Nanobody variants against a CARD domain-containing protein

The target is a CARD domain-containing protein from therian mammals, and the sequence used may be only one domain of it. The site is a mostly helical surface where hydrophobic side chains lie among polar and charged ones.

Target sequence: MAAPSAGSQSALQPKEQMAADRGRRMLRGCGMHPDHQEALKKNRVVLAKELLLSELLEHLLERDIITLEMREHIQAKTGSFGQNVELLNLLPKRGPQAFDAFCEALHA

Starting binder, a nanobody (VHH): QLQLVESGGGLVQAGGSLRLSCTASGSTITMGWFRQGPGKEREFVAVILGEGGITYYVDSVKGRFTISRDNAKNTLYLQMNSLKSEDTAVYYCAASRSFRPDYPYWGKGTRVTVSS

Co-folded model of the target and the binder:
């Protein structure tokens, strides 16, 4: 039996559409490749301590990996460590292309 | 002060493989490979960040080259497969203590020649 009230529907299906990825909902639903998730987890502490976000967030915006709202939310966190942690929590949720975009942005 | 020493270069036939190594004298955050072919400017090849698994490659080597590191040995590797004549270059190891692409530390290079 389908659940019509749709706790599934209440994942705010428009939010998935707001990711501006028509027909790519499945890619976002699958999320980041497990090997890439593991790489981020393995490096989490050094990334949280050492990431420099000044230009990195702009690169991620240009590639639609994050939205302006997400950047504002990240920048609202206190201190660089807190901001880096917020980005690291967000990236795995931004689809299968987020990891490569992040790596490209680190390289610039 | 950080010293980087490359090894593993040599002469190889097209289609062949080589593995380059670079030993660092201390800890790094970012390590990468660059190359300079005859009459060309130095170009980026590949980078590996942090503890490993975070990598980026120039398009011309994707699928053929694999960058890796062994942090216990402070050693960076580049596995080069399906080599082409255009891969002929001096390969340089570079490193940084940050995630910025501002590689202040460089090795002296190792020569790779791919013959047809």
């Amino acid at each position: 039996m389908a659940a019509p009230s749709a706790g599934s529907q209440s994942a705010l299906q428009p939010k998935e559409q707001m990711a501006a990825d028509r027909g790519r909902r499945m890619l976002r639903g699958c999320g980041m490749h497990p090997d890439h998730q593991e790489a981020l987890k393995k490096n989490r502490v050094v990334l949280a301590k050492e990431l420099l976000l000044s230009e990195l967030l702009e690169h991620l915006l240009e590639r639609d990996i994050i939205t302006l709202e997400m950047r504002e939310h990240i920048q609202a966190k206190t201190g660089s460590f807190g901001q880096n942690v917020e980005l690291l929590n967000l990236l795995p949720k931004r689809g299968p292309q987020a990891f490569d975009a992040f790596c490209e942005a680190l390289h610039a | 002060q950080l010293q980087l020493v490359e090894s593993g270069g040599g002469l190889v036939q097209a289609g062949g493989s080589l593995r380059l190594s670079c030993t660092a004298s201390g800890s790094t955050i970012t390590m990468g490979w660059f190359r300079q072919g005859p009459g060309k400017e130095r170009e980026f090849v590949a980078v590996i960040l942090g503890e490993g698994g975070i990598t980026y490659y120039v398009d011309s080597v994707k699928g053929r080259f694999t960058i890796s590191r062994d942090n216990a040995k402070n050693t960076l590797y580049l596995q080069m497969n399906s080599l082409k004549s255009e891969d002929t270059a001096v390969y340089y190891c570079a490193a940084s203590r940050s995630f910025r692409p501002d590689y202040p530390y460089w090795g002296k290079g190792t020569r790779v020649t791919v013959s047809s």

All structures and outcomes here are computed estimates of how well the interface fits, untested by experiment. Residues are numbered sequentially along each chain, not by an antibody scheme.

In the starting model, binder residues 49 to 56 reach across target Asn43, Cys103 and Leu106, while binder Phe99 rests near target Leu47 and Glu50. The target also has a Phe99 of its own. Each candidate is made from, and compared with, the best design so far, called the template.

1. What happens when binder leucine 49 changes to lysine? Prediction: The change is expected to improve binding. Lys49 lies against target Leu106 as leucine did, plausibly through the hydrocarbon part of its side chain. Elsewhere, binder Ile54 gains contact with target Leu47, and binder Ile29 leaves target Glu50, so the benefit may be indirect. This candidate becomes the template.

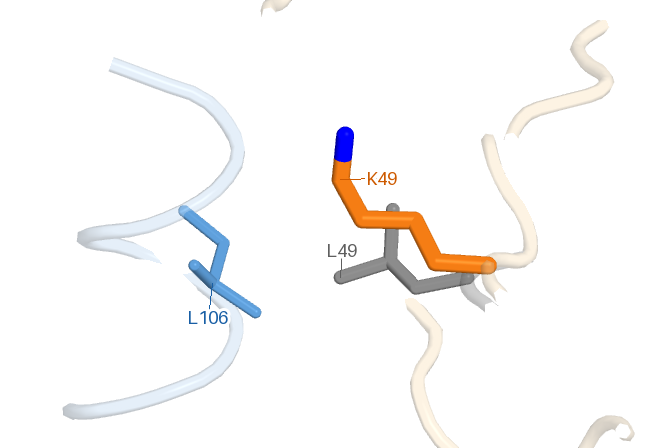
Leucine 49 to lysine, with the old side chain in gray, the new one in orange and target Leu106 in blue. Each close-up shows one of several predicted models, with close polar atoms joined by dashes; the description keeps to bonds found in a majority of the models.

2. How does the binder fare with glycine 50 to aspartate and threonine 55 to serine? Prediction: The calculation strongly disfavors the pair. In the template, Gly50 grazes target Asn43 and Thr55 grazes target Cys103, but the candidate cannot be placed reliably on the target. A charged side chain may be hard to fit at position 50, though neither change is tested alone.

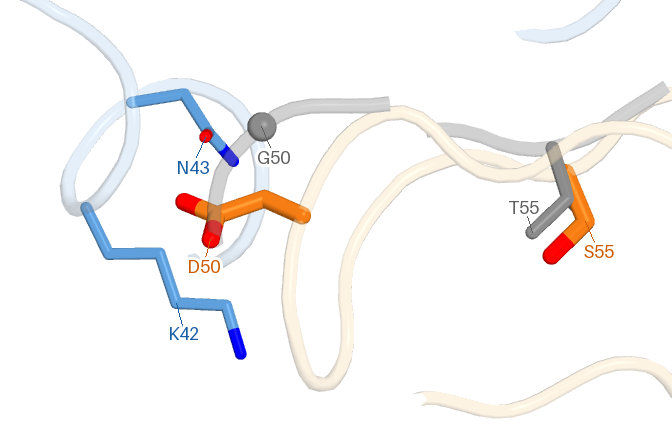
Glycine 50 to aspartate and threonine 55 to serine, laid onto the template's pose, with target Lys42 and Asn43.

3. What is the effect of glycine 53 to tyrosine? Prediction: It is expected to impair binding. Gly53 only brushes target Ala39 and Phe99, whereas tyrosine settles against target Asp35 and Ala39. Binder Phe99 gains a backbone hydrogen bond to target Glu50, but binder Gly52 loses its bond to target Asn43, and binder Ile54 parts from target Leu47. The ring seems to win its contacts by displacing its neighbors.

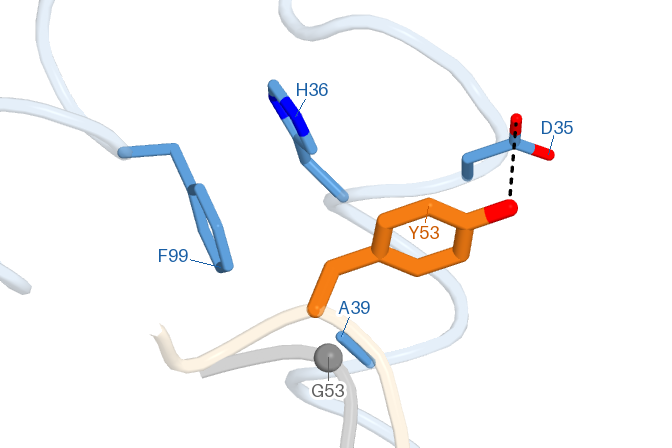
Glycine 53 to tyrosine, with target Asp35, His36, Ala39 and Phe99.

4. What follows from threonine 55 to valine? Prediction: The change is computed to be harmless, with no gain. Both side chains make only glancing contact with target Cys103, which may be why trading a hydroxyl for a methyl group matters so little. The template keeps Thr55.

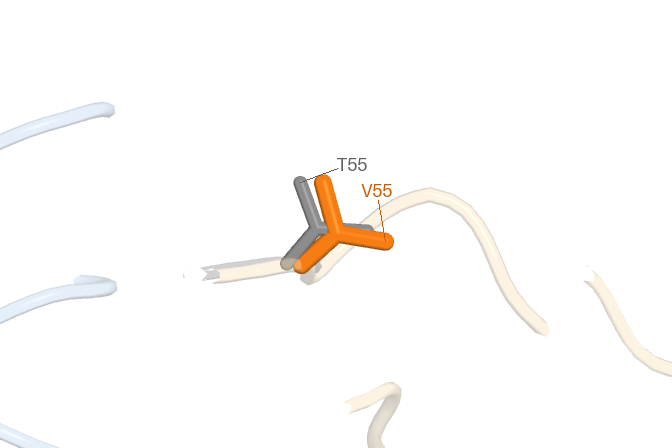
Threonine 55 to valine, with no target residue close enough to draw.

5. How does isoleucine 54 to valine compare? Prediction: This is a predicted loss. Ile54 nestles against target Asn43, Leu47, Phe99 and Cys103. Valine, one carbon smaller, no longer reaches Leu47 and only skims the others, along with target Leu106. It probably leaves this largely hydrophobic patch underfilled.

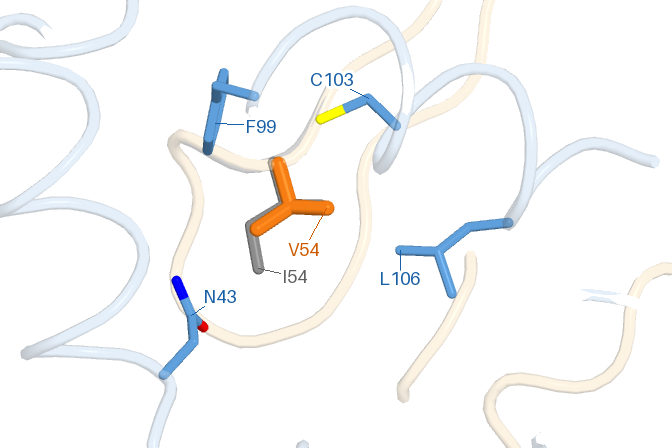
Isoleucine 54 to valine, with the old binder laid onto the new pose beside target Asn43, Phe99, Cys103 and Leu106.

6. What about glycine 52 to glutamine together with proline 101 to methionine? Prediction: The pair is expected to diminish binding. Gln52 keeps the backbone hydrogen bond to target Asn43. Met101 presses on target His107, where proline only brushed Leu106, His107 and Ala108. Binder Ile29 and Val47 also gain contact with target Val46 and His107, respectively. These contacts do not explain the loss, and neither change can be singled out.

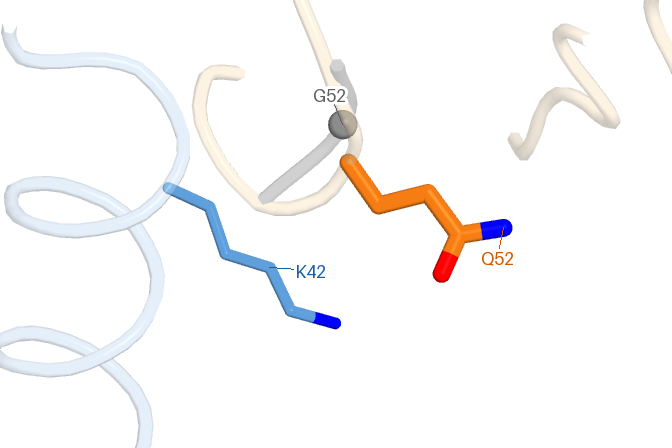
Glycine 52 to glutamine, with target Lys42.

7. What happens when binder phenylalanine 99 changes to leucine? Prediction: The calculation favors it. The ring covered target Val46, Leu47 and Glu50, while leucine covers Leu47, Glu50 and Leu51. Binder Ile29 takes up the contact with target Val46, and binder Glu51 loses contact with target Lys42. The smaller hydrophobic side chain may let the binder settle differently on this patch. The new template carries Lys49 and Leu99.

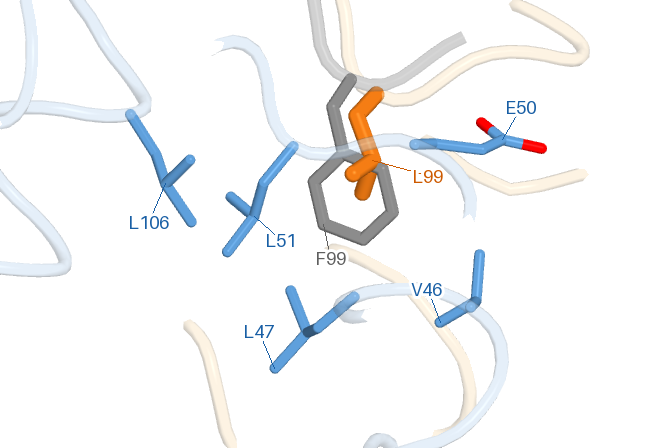
Phenylalanine 99 to leucine, with target Val46, Leu47, Glu50, Leu51 and Leu106.

8. How does the binder fare with lysine 49 to tyrosine and proline 101 to serine? Prediction: Together they give a predicted gain. Tyr49 keeps the contact with target Leu106, Ser101 retains only proline's light touch on target His107, and binder Ile54 eases away from target Cys103. An aromatic ring may suit Leu106, or serine may relax the binder's loop, but the credit cannot be divided. Both changes join Leu99 in the template.

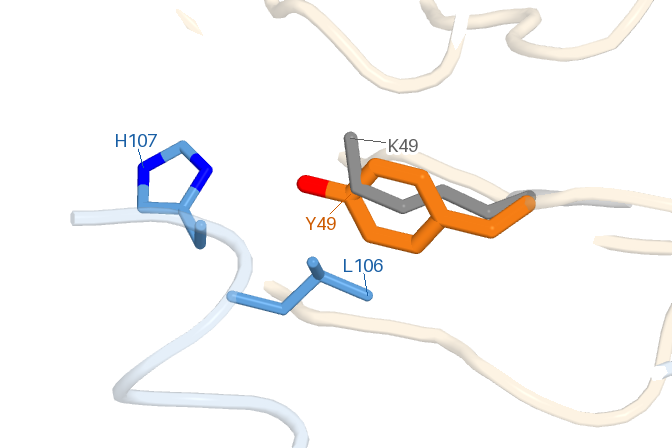
Lysine 49 to tyrosine, with target Leu106 and His107.

9. What does threonine 55 to valine do on this template? Prediction: Modelled binding is essentially unchanged. Either residue again just grazes target Cys103, suggesting that the hydroxyl contributes little to the interface. Thr55 stays.

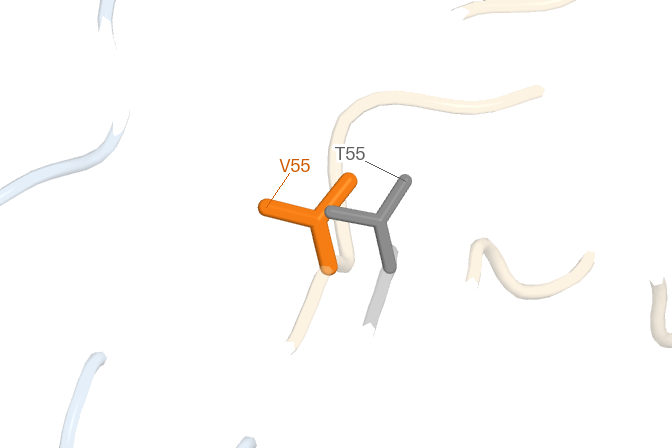
Threonine 55 to valine, with no target residue near enough to appear.

10. What is the effect of glycine 53 to glutamate? Prediction: The change is computed to be harmful. Glycine lightly touches target Ala39, Lys42 and Phe99, while glutamate leans on Ala39 alone. A carboxylate is a poor partner for alanine and may be repelled by target Asp35. Since tyrosine is also disfavored here, limited room is the simpler inference.

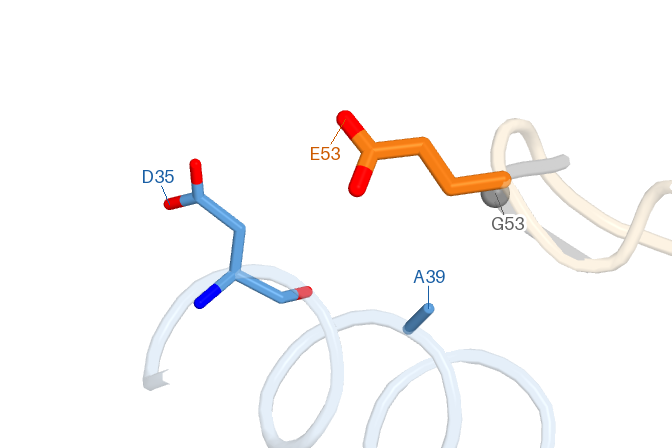
Glycine 53 to glutamate, with target Asp35 and Ala39.

11. How does serine 101 to threonine compare? Prediction: The calculation is indifferent to it. Both small polar residues sit at the edge of target His107. Binder Leu99 trades target Leu51 for Val46, apparently an even exchange of hydrophobic partners. The template keeps Ser101.

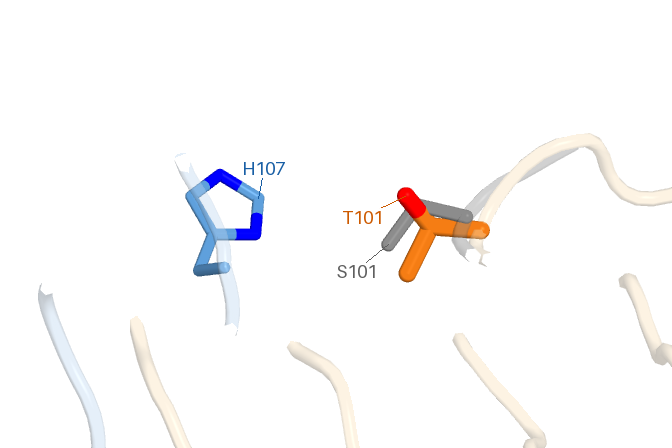
Serine 101 to threonine, with target His107.

12. What follows from tyrosine 49 to glutamine with glycine 53 to glutamate? Prediction: The result is a large predicted loss. Tyrosine's close contact with target Leu106 gives way to faint contact with Leu106 and His107, and Glu53 again leans on target Ala39. Binder Ile54 regains target Cys103, but binder Gly52 loses its backbone hydrogen bond to target Asn43. Glu53 alone costs less on the same template, so Gln49 appears to add to the damage, perhaps by leaving Leu106 poorly covered.

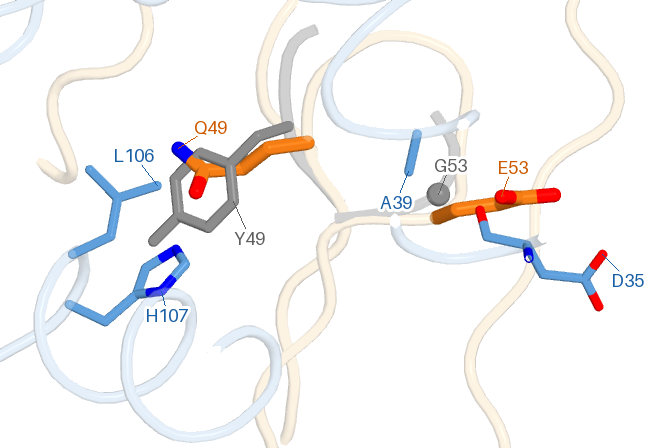
Tyrosine 49 to glutamine and glycine 53 to glutamate, with target Asp35, Ala39, Leu106 and His107.

13. What about tyrosine 49 to glutamine with glycine 52 to aspartate? Prediction: The pair is expected to impair binding severely. In the template, Tyr49 rests on target Leu106 and Gly52 makes a backbone hydrogen bond to target Asn43. The candidate has no dependable placement, so its contacts cannot be read. Aspartate may crowd the target helix, but its share of the loss is unknown.

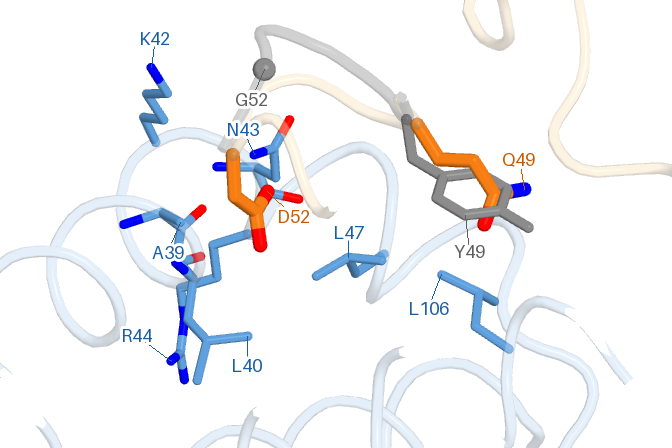
Tyrosine 49 to glutamine and glycine 52 to aspartate, laid onto the template's pose, with target residues including Ala39, Lys42, Asn43, Leu47 and Leu106.

14. What happens when binder serine 98 changes to glycine? Prediction: The change is neutral in the calculation. Position 98 hardly meets target Glu50 with or without a side chain, so there is probably little to lose. Ser98 remains in the template.

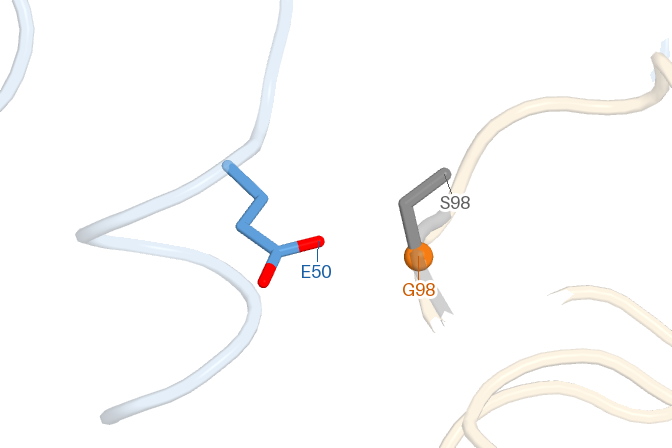
Serine 98 to glycine, with target Glu50.

15. What does returning binder leucine 99 to phenylalanine do? Prediction: It is computed to be harmless, but no better. The ring keeps target Leu47, Glu50 and Leu51 and adds Val46, while the backbone hydrogen bond to Glu50 disappears. Binder Tyr49 and Ser101 gain hydrogen bonds to the backbone of target Leu106 and His107, respectively, and binder Glu51 gains a backbone hydrogen bond to target Lys42. Binder Ile54 loses target Leu47. These shifts seem to cancel, so leucine's earlier advantage may depend on the residues at 49 and 101. Leu99 stays.

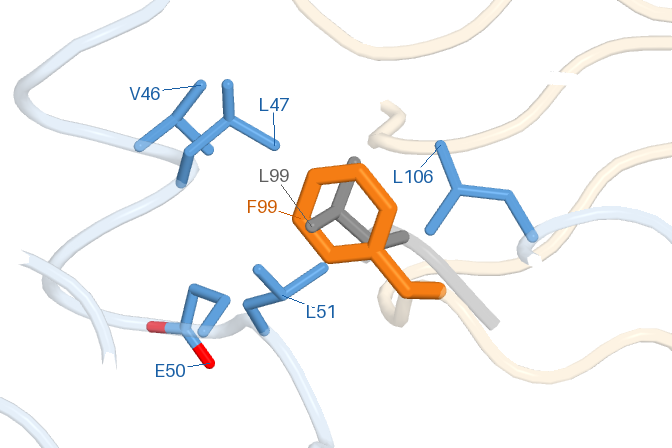
Leucine 99 to phenylalanine, with target Val46, Leu47, Glu50, Leu51 and Leu106.

16. How does the binder fare with glycine 52 to leucine? Prediction: The change is expected to diminish binding sharply. Gly52 comes close enough to target Asn43 for a backbone hydrogen bond, whereas leucine yields no trustworthy model of the complex. Every candidate with a side chain here is disfavored, which suggests a tight space, although glutamine does preserve the bond.

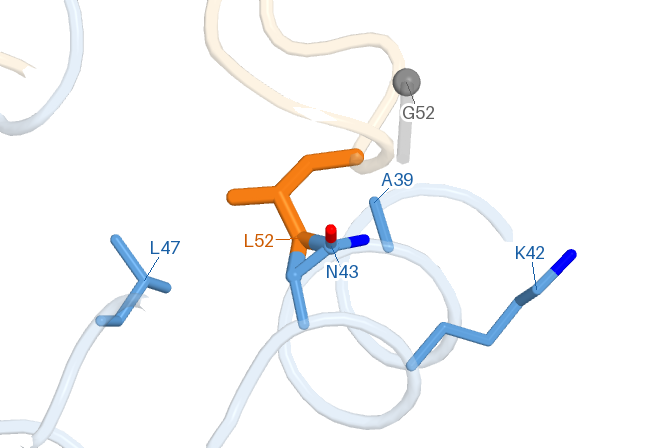
Glycine 52 to leucine, with target Ala39, Lys42, Asn43 and Leu47.

17. What is the effect of isoleucine 54 to tryptophan? Prediction: The calculation heavily disfavors it. Ile54 fits against target Asn43, Leu47 and Phe99, but with tryptophan the binder's position becomes uncertain. The double ring is probably too large for a space that valine seems too small to fill. The template is unchanged.

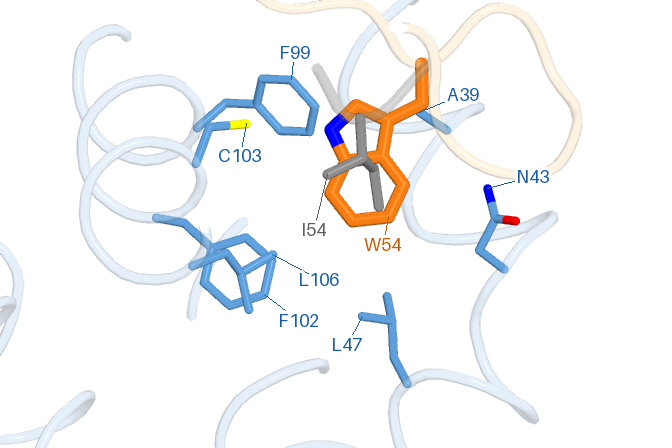
Isoleucine 54 to tryptophan, with target residues including Asn43, Leu47, Phe99, Phe102 and Cys103.

The best design overall is candidate 8, which is predicted to bind far better than the start and has a confidently modelled interface. Its net changes are leucine 49 to tyrosine, phenylalanine 99 to leucine and proline 101 to serine.

Final sequence: QLQLVESGGGLVQAGGSLRLSCTASGSTITMGWFRQGPGKEREFVAVIYGEGGITYYVDSVKGRFTISRDNAKNTLYLQMNSLKSEDTAVYYCAASRSLRSDYPYWGKGTRVTVSS

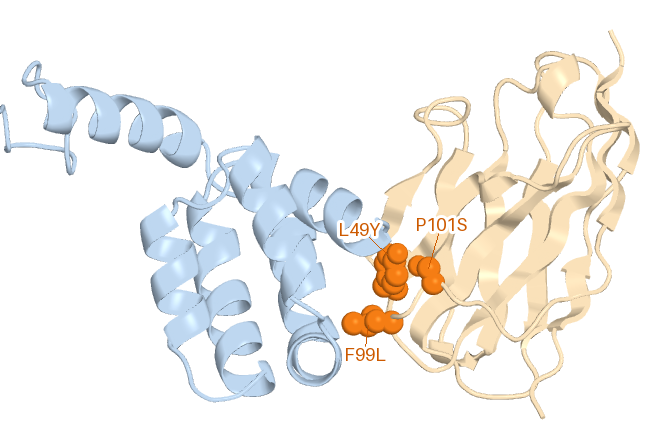
The whole final complex, with the target in pale blue, the binder in pale orange and the side chains that differ from the start as orange spheres.

Against this target, the predictions favor a close backbone approach to target Asn43, with hydrogen bonds from binder Glu51 and Gly52, beside well-sized hydrophobic side chains. At binder position 54, isoleucine suits target Asn43, Leu47 and Phe99 better than the smaller or larger alternative tried. At binder position 99, leucine covers target Leu47, Glu50 and Leu51, and phenylalanine does about as well in the final setting. Tyrosine at binder position 49, favored together with Ser101, covers target Leu106. Contacts from positions never varied complete the interface: binder Ile29 on target Val46, binder Phe44 on target His107, and binder Tyr56 on target Glu104 and His107.

The predictions tolerate valine at binder position 55, glycine at 98 and threonine at 101, without rewarding them. They favor keeping glycine at 52 and 53, and they argue against aspartate at 50 and glutamine at 49, though those two appear only in paired changes. Above all, they favor avoiding extra bulk across binder positions 52 to 54, even where it offers a new contact.